Editing an antibody Fv against a bacterial IS110 family transposase

Target, an IS110 family transposase (residues given without a prefix): MIYVEIDIAKDKHDCYIVTSDGVFISDNLRITNTLEGFNTLHSIISSNCQVASDVRIGLEATGHYGINLENFLRTKGYQLTIFNPLAVASFRKS

Starting Fv (heavy chain H: and light chain L:, each numbered sequentially): VH: EVQLVQSGAEVKKPGSSVKVSCKASGYILADHPLHWVRQAPGQGLEWIGYIWAKYGVKKYAQKFQGRVTLTSDKSTSTAYMELSSLRSEDTAVYYCARDNLDNYGLDVWGQGTTVTVSS VL: DIQMTQSPSSLSASVGDRVTITCRASEHVVEDLSWYQQKPGKVPKLLIYNADDLEEGVPSRFSGSGSGTDFTLTISSLQPEDVATYYCQHSYFYPYTFGQGTRLEIK

Folding the sequences together gives this model.
């Protein structure tokens, strides 16, 4: 099981990739908001597992900056969880 | 111009090892996955594995796991494939090929290195 | 591993014919499929990527289609220089396996 958390920004996205055993595949991956950046992320994820169903991806909902990445990841067959930043903060506080 | 230039033909005995080099020019070798593919005489293409040095990624087809080692040297812009415990069925042309991250196609191929394994 | 199965294994056609080669994946690969041409004595050459996108410099008589598990390479009007073996390859999740190839000849 691979867990991916993505912090969305205008021009770049910060990605955190960890196994279910707590081993970091990457904690400092930054991709550009471009097809090349999106392909880089998918290639690193897919090099660490053999099926999309072994991957859990979370993105924060930050307006339109993440729409292209979200669409790309859905096209690749990943299941996404989109977090509202306020909802995430409330959940962590609880 | 992007090019991949491979080392010359090798004749090897069963049980030995071979190390094929692939020198890249016109791009930064580590920035793209580099694939290794072989073709036995009269046969199809067989994926061996790939290396993506920028991210420390190396993956091998299960058939080659334990016998193949992929490395690269940033200072010489050269990748290497080492195949150990050679058998006669390893006789093939070995290619390196660059992964184009924009579309995942293998858009640049080396000229191939013929490895012949015979007693 | 995802197995790629091409059909037919070989075929002969006349100049000007429409030629169709199919590729079936044992598992869904979305649209992550490429086609390669290998002429006799030459290295493979990328023709099609992302199932249906034509690589720069490839003649427009070549086209690709399909998604998921079933893919097709089409040559709309066969030319003499198209004598080659054609391979599909998926690029979805490793290992990135090739089809066994389709040998195309001129009658």
């Amino acid at each position: 099981m691979i867990y991916v958390e993505i912090d969305i920004a205008k021009d770049k996205h910060d990605c955190y990739i960890v196994t279910s055993d707590g081993v970091f595949i990457s904690d400092n991956l930054r991709i550009t908001n471009t097809l090349e950046g999106f392909n880089t992320l998918h290639s690193i994820i897919s090099s660490n597992c053999q099926v999309a169903s072994d991957v859990r991806i979370g993105l924060e909902a930050t307006g339109h900056y993440g729409i292209n990445l979200e669409n790309f990841l859905r096209t690749k067959g990943y299941q996404l969880t989109i977090f509202n930043p306020l909802a995430v903060a409330s959940f962590r506080k609880s | 111009e992007v090019q991949l230039v491979q080392s010359g033909a090798e004749v090897k005995k069963p049980g030995s090892s071979v190390k094929v080099s692939c020198k890249a020019s016109g791009y930064i070798l580590a920035d793209h996955p580099l694939h290794w593919v072989r073709q036995a005489p009269g046969q199809g293409l067989e994926w061996i594995g790939y290396i993506w040095a920028k991210y420390g990624v190396k993956k091998y087809a299960q058939k080659f796991q334990g016998r193949v080692t992929l490395t690269s040297d940033k200072s010489t812009s050269t990748a290497y494939m080492e195949l150990s415990s050679l058998r006669s069925e390893d006789t093939a042309v070995y290619y390196c090929a660059r992964d184009n991250l924009d579309n995942y196609g293998l858009d640049v191929w080396g000229q191939g290195t013929t490895v012949t394994v015979s007693s | 591993d995802i197995q790629m199965t091409q059909s037919p294994s070989s075929l002969s056609a006349s100049v000007g014919d429409r030629v169709t080669i199919t590729c079936r994946a044992s598992e869904h690969v979305v649209e992550d499929l490429s086609w390669y041409q290998q002429k006799p004595g030459k290295v493979p050459k990328l023709l099609i990527y992302n199932a249906d996108d034509l690589e720069e410099g490839v003649p427009s008589r070549f086209s690709g289609s399909g998604s998921g598990t079933d893919f097709t390479l089409t040559i709309s009007s066969l030319q003499p220089e198209d004598v080659a073996t054609y391979y599909c390859q998926h690029s979805y999740f490793y290992p990135y396996t090739f089809g066994q190839g389709t040998r195309l000849e001129i009658k």

All structures and effects on binding were computed predictions, and none was measured.

Trial 1. The L:D32P/L:F93L variant's predicted engagement with the target faded sharply. In the starting design, L:D32 formed a salt bridge with K76, and the L:F93 ring in CDR-L3 lay among H42, S46, Y78 and the loop from C49 to A52. The variant could not be placed reliably on the target. Proline removed the charge and leucine the aromatic surface, and either could have been responsible. The starting design remained the incumbent.

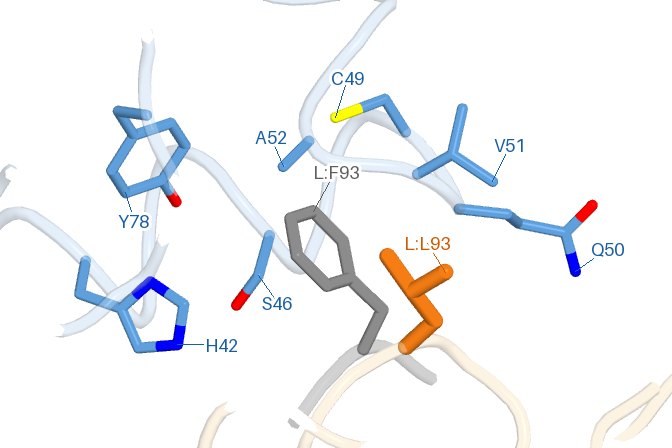
L:F93L, overlaid on the earlier pose, with the old side chain in gray, the new one in orange, and target residues H42, S46, C49 to A52 and Y78 in blue. The close-ups each come from a single predicted structure, whose polar contacts are dashed; a bond that most other predictions lack is treated as absent in the text.

Trial 2. For H:W52N, the computed consequence was much worse binding. The CDR-H2 tryptophan had rested against T40, S43 and I44 on a target helix, and with asparagine no dependable binding mode emerged. A small amide probably could not replace the ring against this partly nonpolar patch. The edit was dropped.

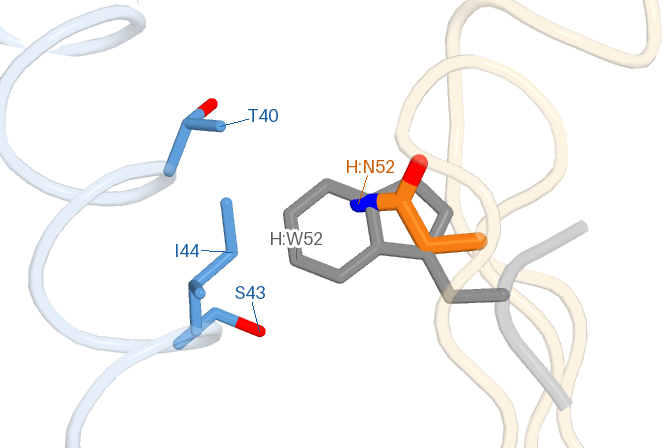
H:W52N beside target residues T40, S43 and I44.

Trial 3. Predicted affinity after H:W52G was greatly reduced. Glycine removed the side chain that had covered T40, S43 and I44, and the Fv's placement again became uncertain. Lost surface was a likely cause, perhaps compounded by a more flexible backbone. The incumbent kept its tryptophan.

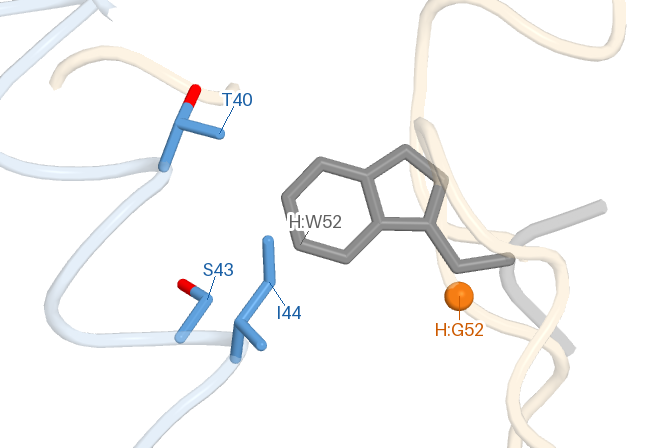
H:W52G, overlaid on the earlier pose, with target residues T40, S43 and I44.

Trial 4. In the presence of L:F93Y, modelled binding appeared greatly diminished. The edit added only a hydroxyl to the ring seated between H42, Y78 and the C49 to A52 loop, yet no trustworthy complex was obtained. This suggested a site with little tolerance for extra length or polarity at the ring's tip. Phenylalanine stayed.

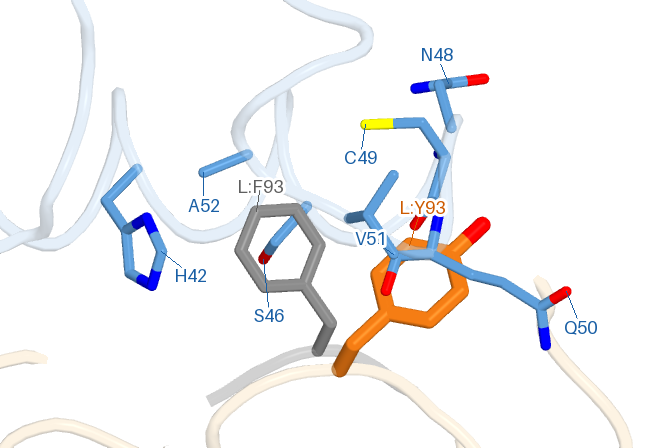
L:F93Y, overlaid on the earlier pose, with target residues H42, S46 and N48 to A52.

Trial 5. The L:E27D variant's engagement with the target was predicted to remain about steady. The CDR-L1 glutamate had only grazed V51, and the shorter aspartate kept the charge but made no lasting contact. So marginal a contact seemed to contribute little. The incumbent was unchanged.

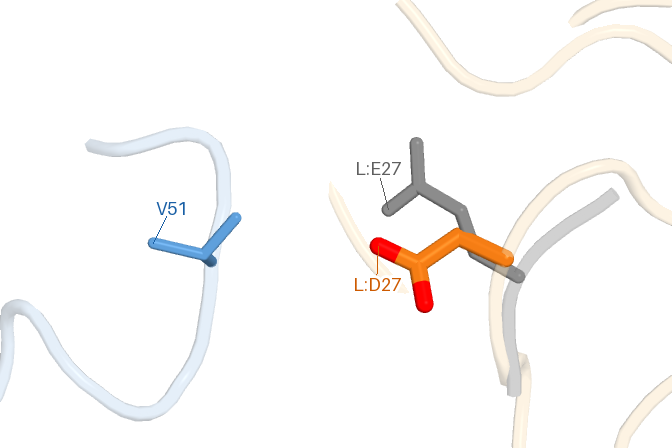
L:E27D near target residue V51.

Trial 6. For H:Y104L, the computed consequence was improved binding. The CDR-H3 tyrosine had hydrogen-bonded to N39 and leaned against N39 and H42. Leucine retained only the packing against N39, while elsewhere L:V30 came into contact with K76. A smaller side chain may have let the neighbouring light chain settle closer, outweighing the lost hydrogen bond. This variant became the incumbent.

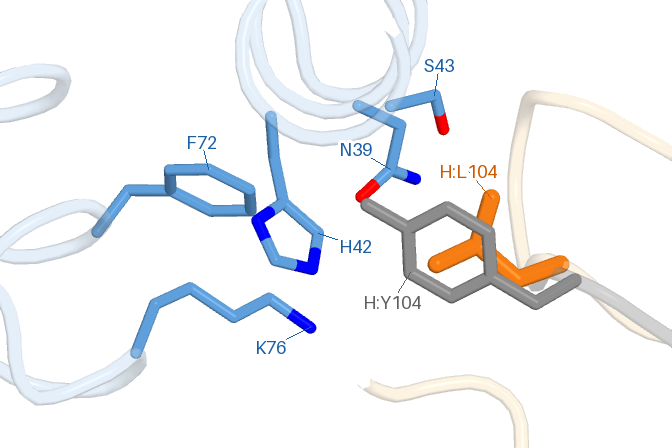
H:Y104L with target residues N39, H42, S43, F72 and K76.

Trial 7. Predicted affinity after L:D32Y was greatly reduced. The aspartate had lain against K76 and paired with its positive charge, whereas the tyrosine variant had no well-defined position on the target. Both tyrosine here and proline in trial 1 removed the carboxylate, which pointed to the salt bridge as important, although the ring's bulk could also have hurt. The edit was discarded.

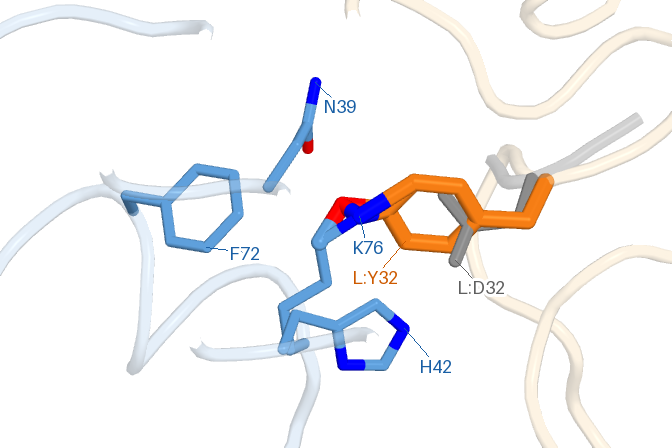
L:D32Y with target residues N39, H42, F72 and K76.

Trial 8. In the presence of H:L104W, modelled binding appeared diminished. Leucine had touched just N39, while tryptophan kept that contact, added a hydrogen bond to it and reached F72 and K76. These gains did not explain the decline. As in trial 6, leucine fared better than a large aromatic residue, possibly because the bulk disturbed the fit nearby. Leucine was retained.

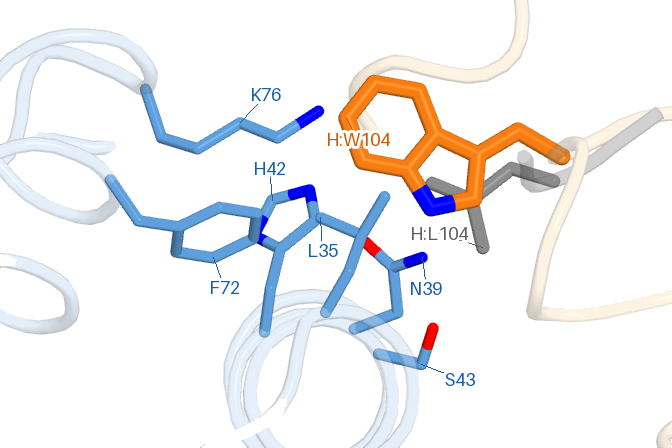
H:L104W with target residues L35, N39, H42, S43, F72 and K76.

Trial 9. The H:D102S variant's predicted engagement with the target intensified. Aspartate had held a negative charge close to that of E36. Serine hydrogen-bonded to E36 instead and preserved the backbone hydrogen bond to N39. Turning a repulsion into a favorable polar contact probably accounted for the gain, even though H:W52 lost its contact with I44, L:V30 its packing against K76, and L:Y94 its contact with Q50. The edit joined H:Y104L in the incumbent.

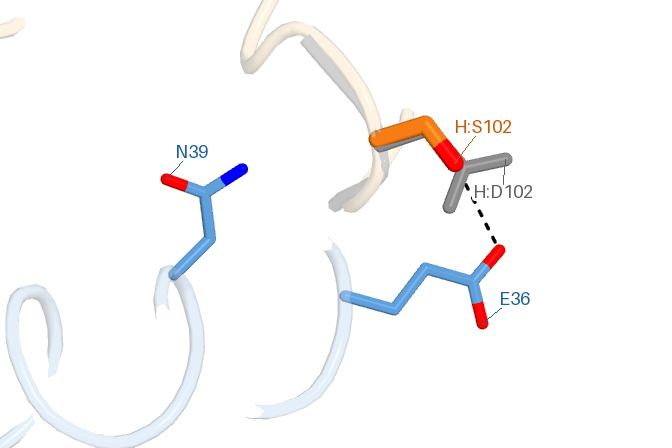
H:D102S beside target residues E36 and N39.

Trial 10. For H:W52Y/H:Y55N, the computed consequence was much worse binding. Tyrosine at H:52 maintained the tryptophan's contact with T40 and added a hydrogen bond to it. H:Y55 had spanned L29, T40 and I44, but asparagine reached only I44. Uncovering that largely hydrophobic patch was a plausible cause, though neither edit was tested alone. Neither was carried forward.

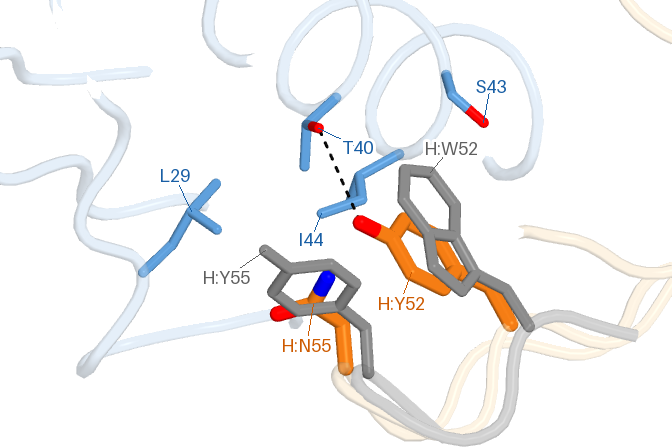
H:W52Y/H:Y55N with target residues L29, T40, S43 and I44.

Trial 11. Predicted affinity after H:G105A was essentially unchanged. Neither glycine nor alanine at this CDR-H3 position made persistent contact with the target. The loop apparently accommodated the extra methyl group without profiting from it, and the incumbent kept glycine.

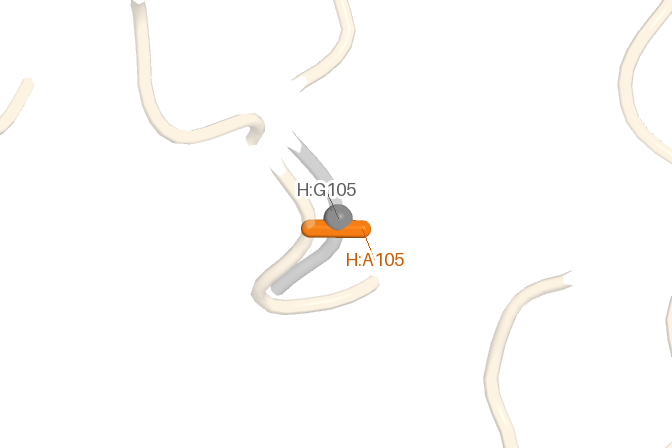
H:G105A, with no target residue near enough to be drawn.

Trial 12. In the presence of L:V30G, modelled binding appeared diminished. Valine had lightly brushed T75 and K76, and glycine made no stable contact, although L:Y94 regained Q50. These small changes did not fully explain the result. Valine may also have helped shape CDR-L1, the loop that presented L:D32 to K76. The edit was set aside.

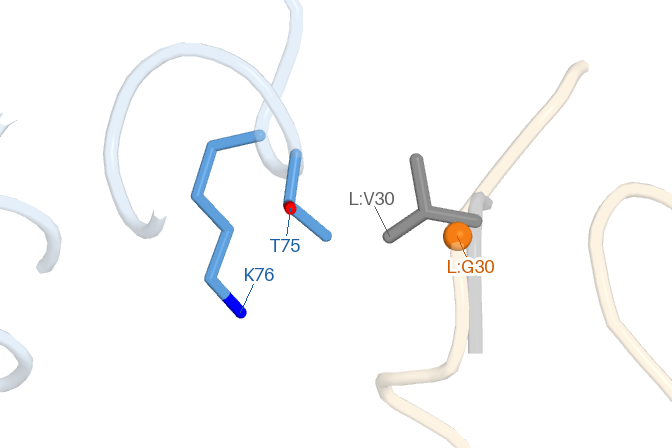
L:V30G near target residues T75 and K76.

Trial 13. The H:L104W variant, now made with H:S102 in place, showed fading predicted engagement with the target. Tryptophan lay against H42 as well as N39, which leucine had already touched. Elsewhere, H:W52 recovered I44, and H:K59 met N48 and hydrogen-bonded to it. However, H:L101 lost its contact with E36, and L:Y92 lost both its backbone hydrogen bond to H42 and its packing against K76. The large ring seemed to rearrange the interface at a net cost, and leucine stayed.

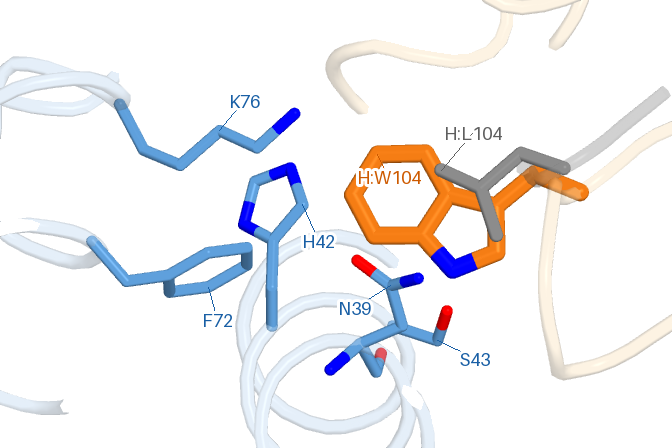
H:L104W with target residues N39, H42, S43, F72 and K76.

Trial 14. For L:F93Y, repeated on the current incumbent, the computed consequence was much worse binding. This time the complex could be interpreted. Tyrosine remained against S46 and the C49 to A52 loop and hydrogen-bonded to the backbone of A52, but it lost phenylalanine's contacts with H42 and Y78. Its neighbour L:Y92 also lost the backbone hydrogen bond to H42. New contacts of H:W52 with I44 and L:V30 with K76, and a hydrogen bond from L:D32 to H42, did not compensate. Accommodating the hydroxyl may have drawn the ring out of its seat. The edit was dropped.

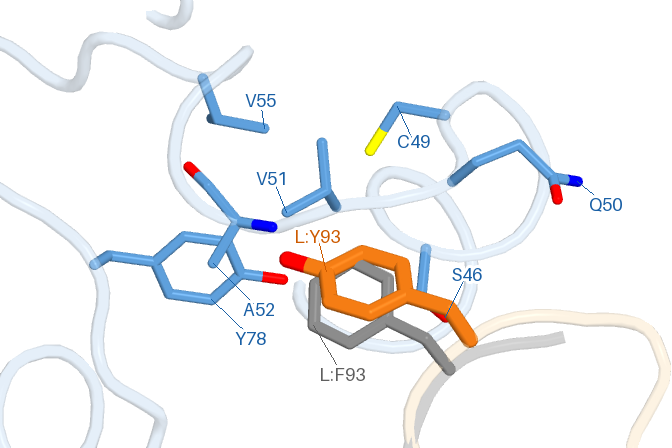
L:F93Y with target residues S46, C49 to A52, V55 and Y78.

Trial 15. Predicted affinity after H:W52H/L:D53S was improved. By this stage tryptophan rested only on T40, and histidine scarcely reached even that. Nearby, H:Y50 and L:Y94 gained hydrogen bonds to S43, and L:Y94 gained a backbone hydrogen bond to S46. The smaller ring may have allowed these tyrosines to approach the helix while filling space that asparagine and glycine could not, though those were tried on an earlier design. Neither residue at L:53, in CDR-L2, held a contact with the target, but removing a charge could have acted indirectly, so the credit could not be divided. Both edits entered the incumbent.

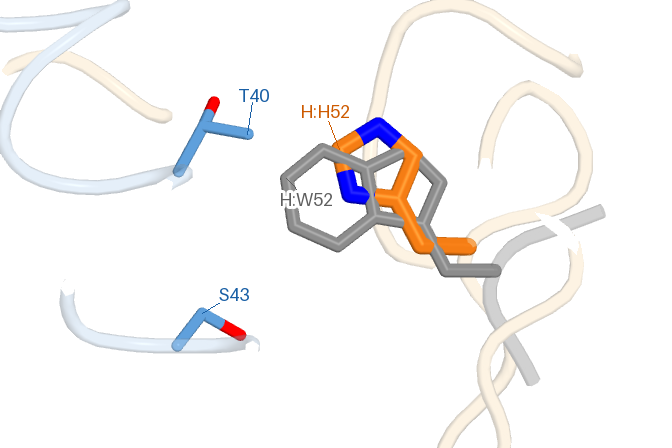
H:W52H beside target residues T40 and S43.

Trial 16. In the presence of H:L101F/H:S102A, modelled binding appeared diminished. Phenylalanine kept leucine's contact with E36 and its backbone hydrogen bond to N39, and spread onto N39, T40 and S43. Alanine lost serine's hydrogen bond to E36 and the backbone bond to N39, and only skimmed L35, E36 and N39. L:Y94 also lost its backbone hydrogen bond to S46. The polar losses may have outweighed the added packing, but the edits were not separated. The incumbent stood.

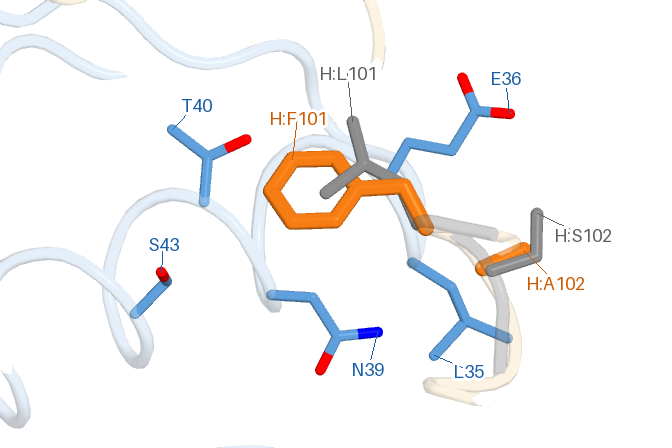
H:L101F/H:S102A with target residues L35, E36, N39, T40 and S43.

The best design overall was the incumbent from trial 15, carrying H:W52H/H:D102S/H:Y104L/L:D53S. Its predicted binding was far better than that of the starting design, and its interface was modelled with confidence.

Final Fv: VH: EVQLVQSGAEVKKPGSSVKVSCKASGYILADHPLHWVRQAPGQGLEWIGYIHAKYGVKKYAQKFQGRVTLTSDKSTSTAYMELSSLRSEDTAVYYCARDNLSNLGLDVWGQGTTVTVSS VL: DIQMTQSPSSLSASVGDRVTITCRASEHVVEDLSWYQQKPGKVPKLLIYNADSLEEGVPSRFSGSGSGTDFTLTISSLQPEDVATYYCQHSYFYPYTFGQGTRLEIK

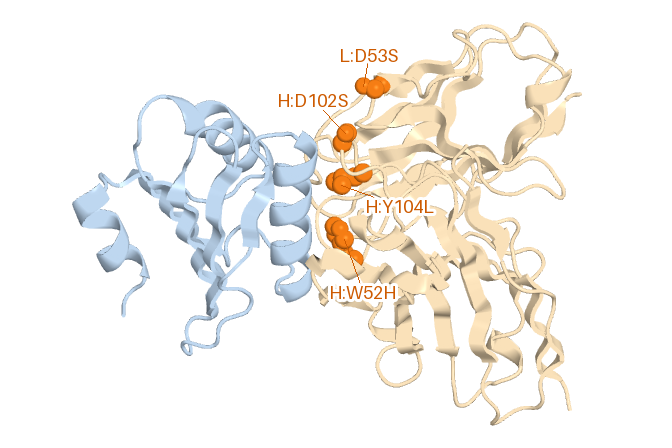
The whole final complex, with the target in pale blue, the binder in pale orange and the side chains that differ from the start as orange spheres.

Taken together, the predictions favored a binder that followed the target helix from E36 to S47 and held the loops beside it. On the light chain, they favored phenylalanine at L:93, seated among H42, S46, Y78 and the C49 to A52 loop, and a carboxylate at L:32 opposite K76. L:Y92 supported these by bridging H42 and K76, and valine was preferred to glycine at L:30. Along the helix, the tyrosines H:Y50 and L:Y94 supplied hydrogen bonds to the serine-rich stretch of S43, S46 and S47, although they, like L:Y92, were never edited.

On the heavy chain, the predictions favored a small, neutral hydrogen-bond donor at H:102 facing E36, backbone hydrogen bonds from H:101 and H:102 to N39, and leucine over tyrosine or tryptophan at H:104. They also suggested keeping a ring at H:52 and a broad aromatic side chain at H:55 over L29, T40 and I44, though the evidence for histidine at H:52 and for tyrosine at H:55 came from paired edits.

The changes to avoid were a hydroxyl on the L:93 ring, loss of the charge partner for K76, an acid beside E36, asparagine or glycine at H:52, and aromatic bulk at H:104. Conservative edits at L:27 and H:105 made little difference. Added contacts alone were a poor guide to predicted binding, which seemed to depend more on matching charge and on side chains sized to leave their neighbours well placed.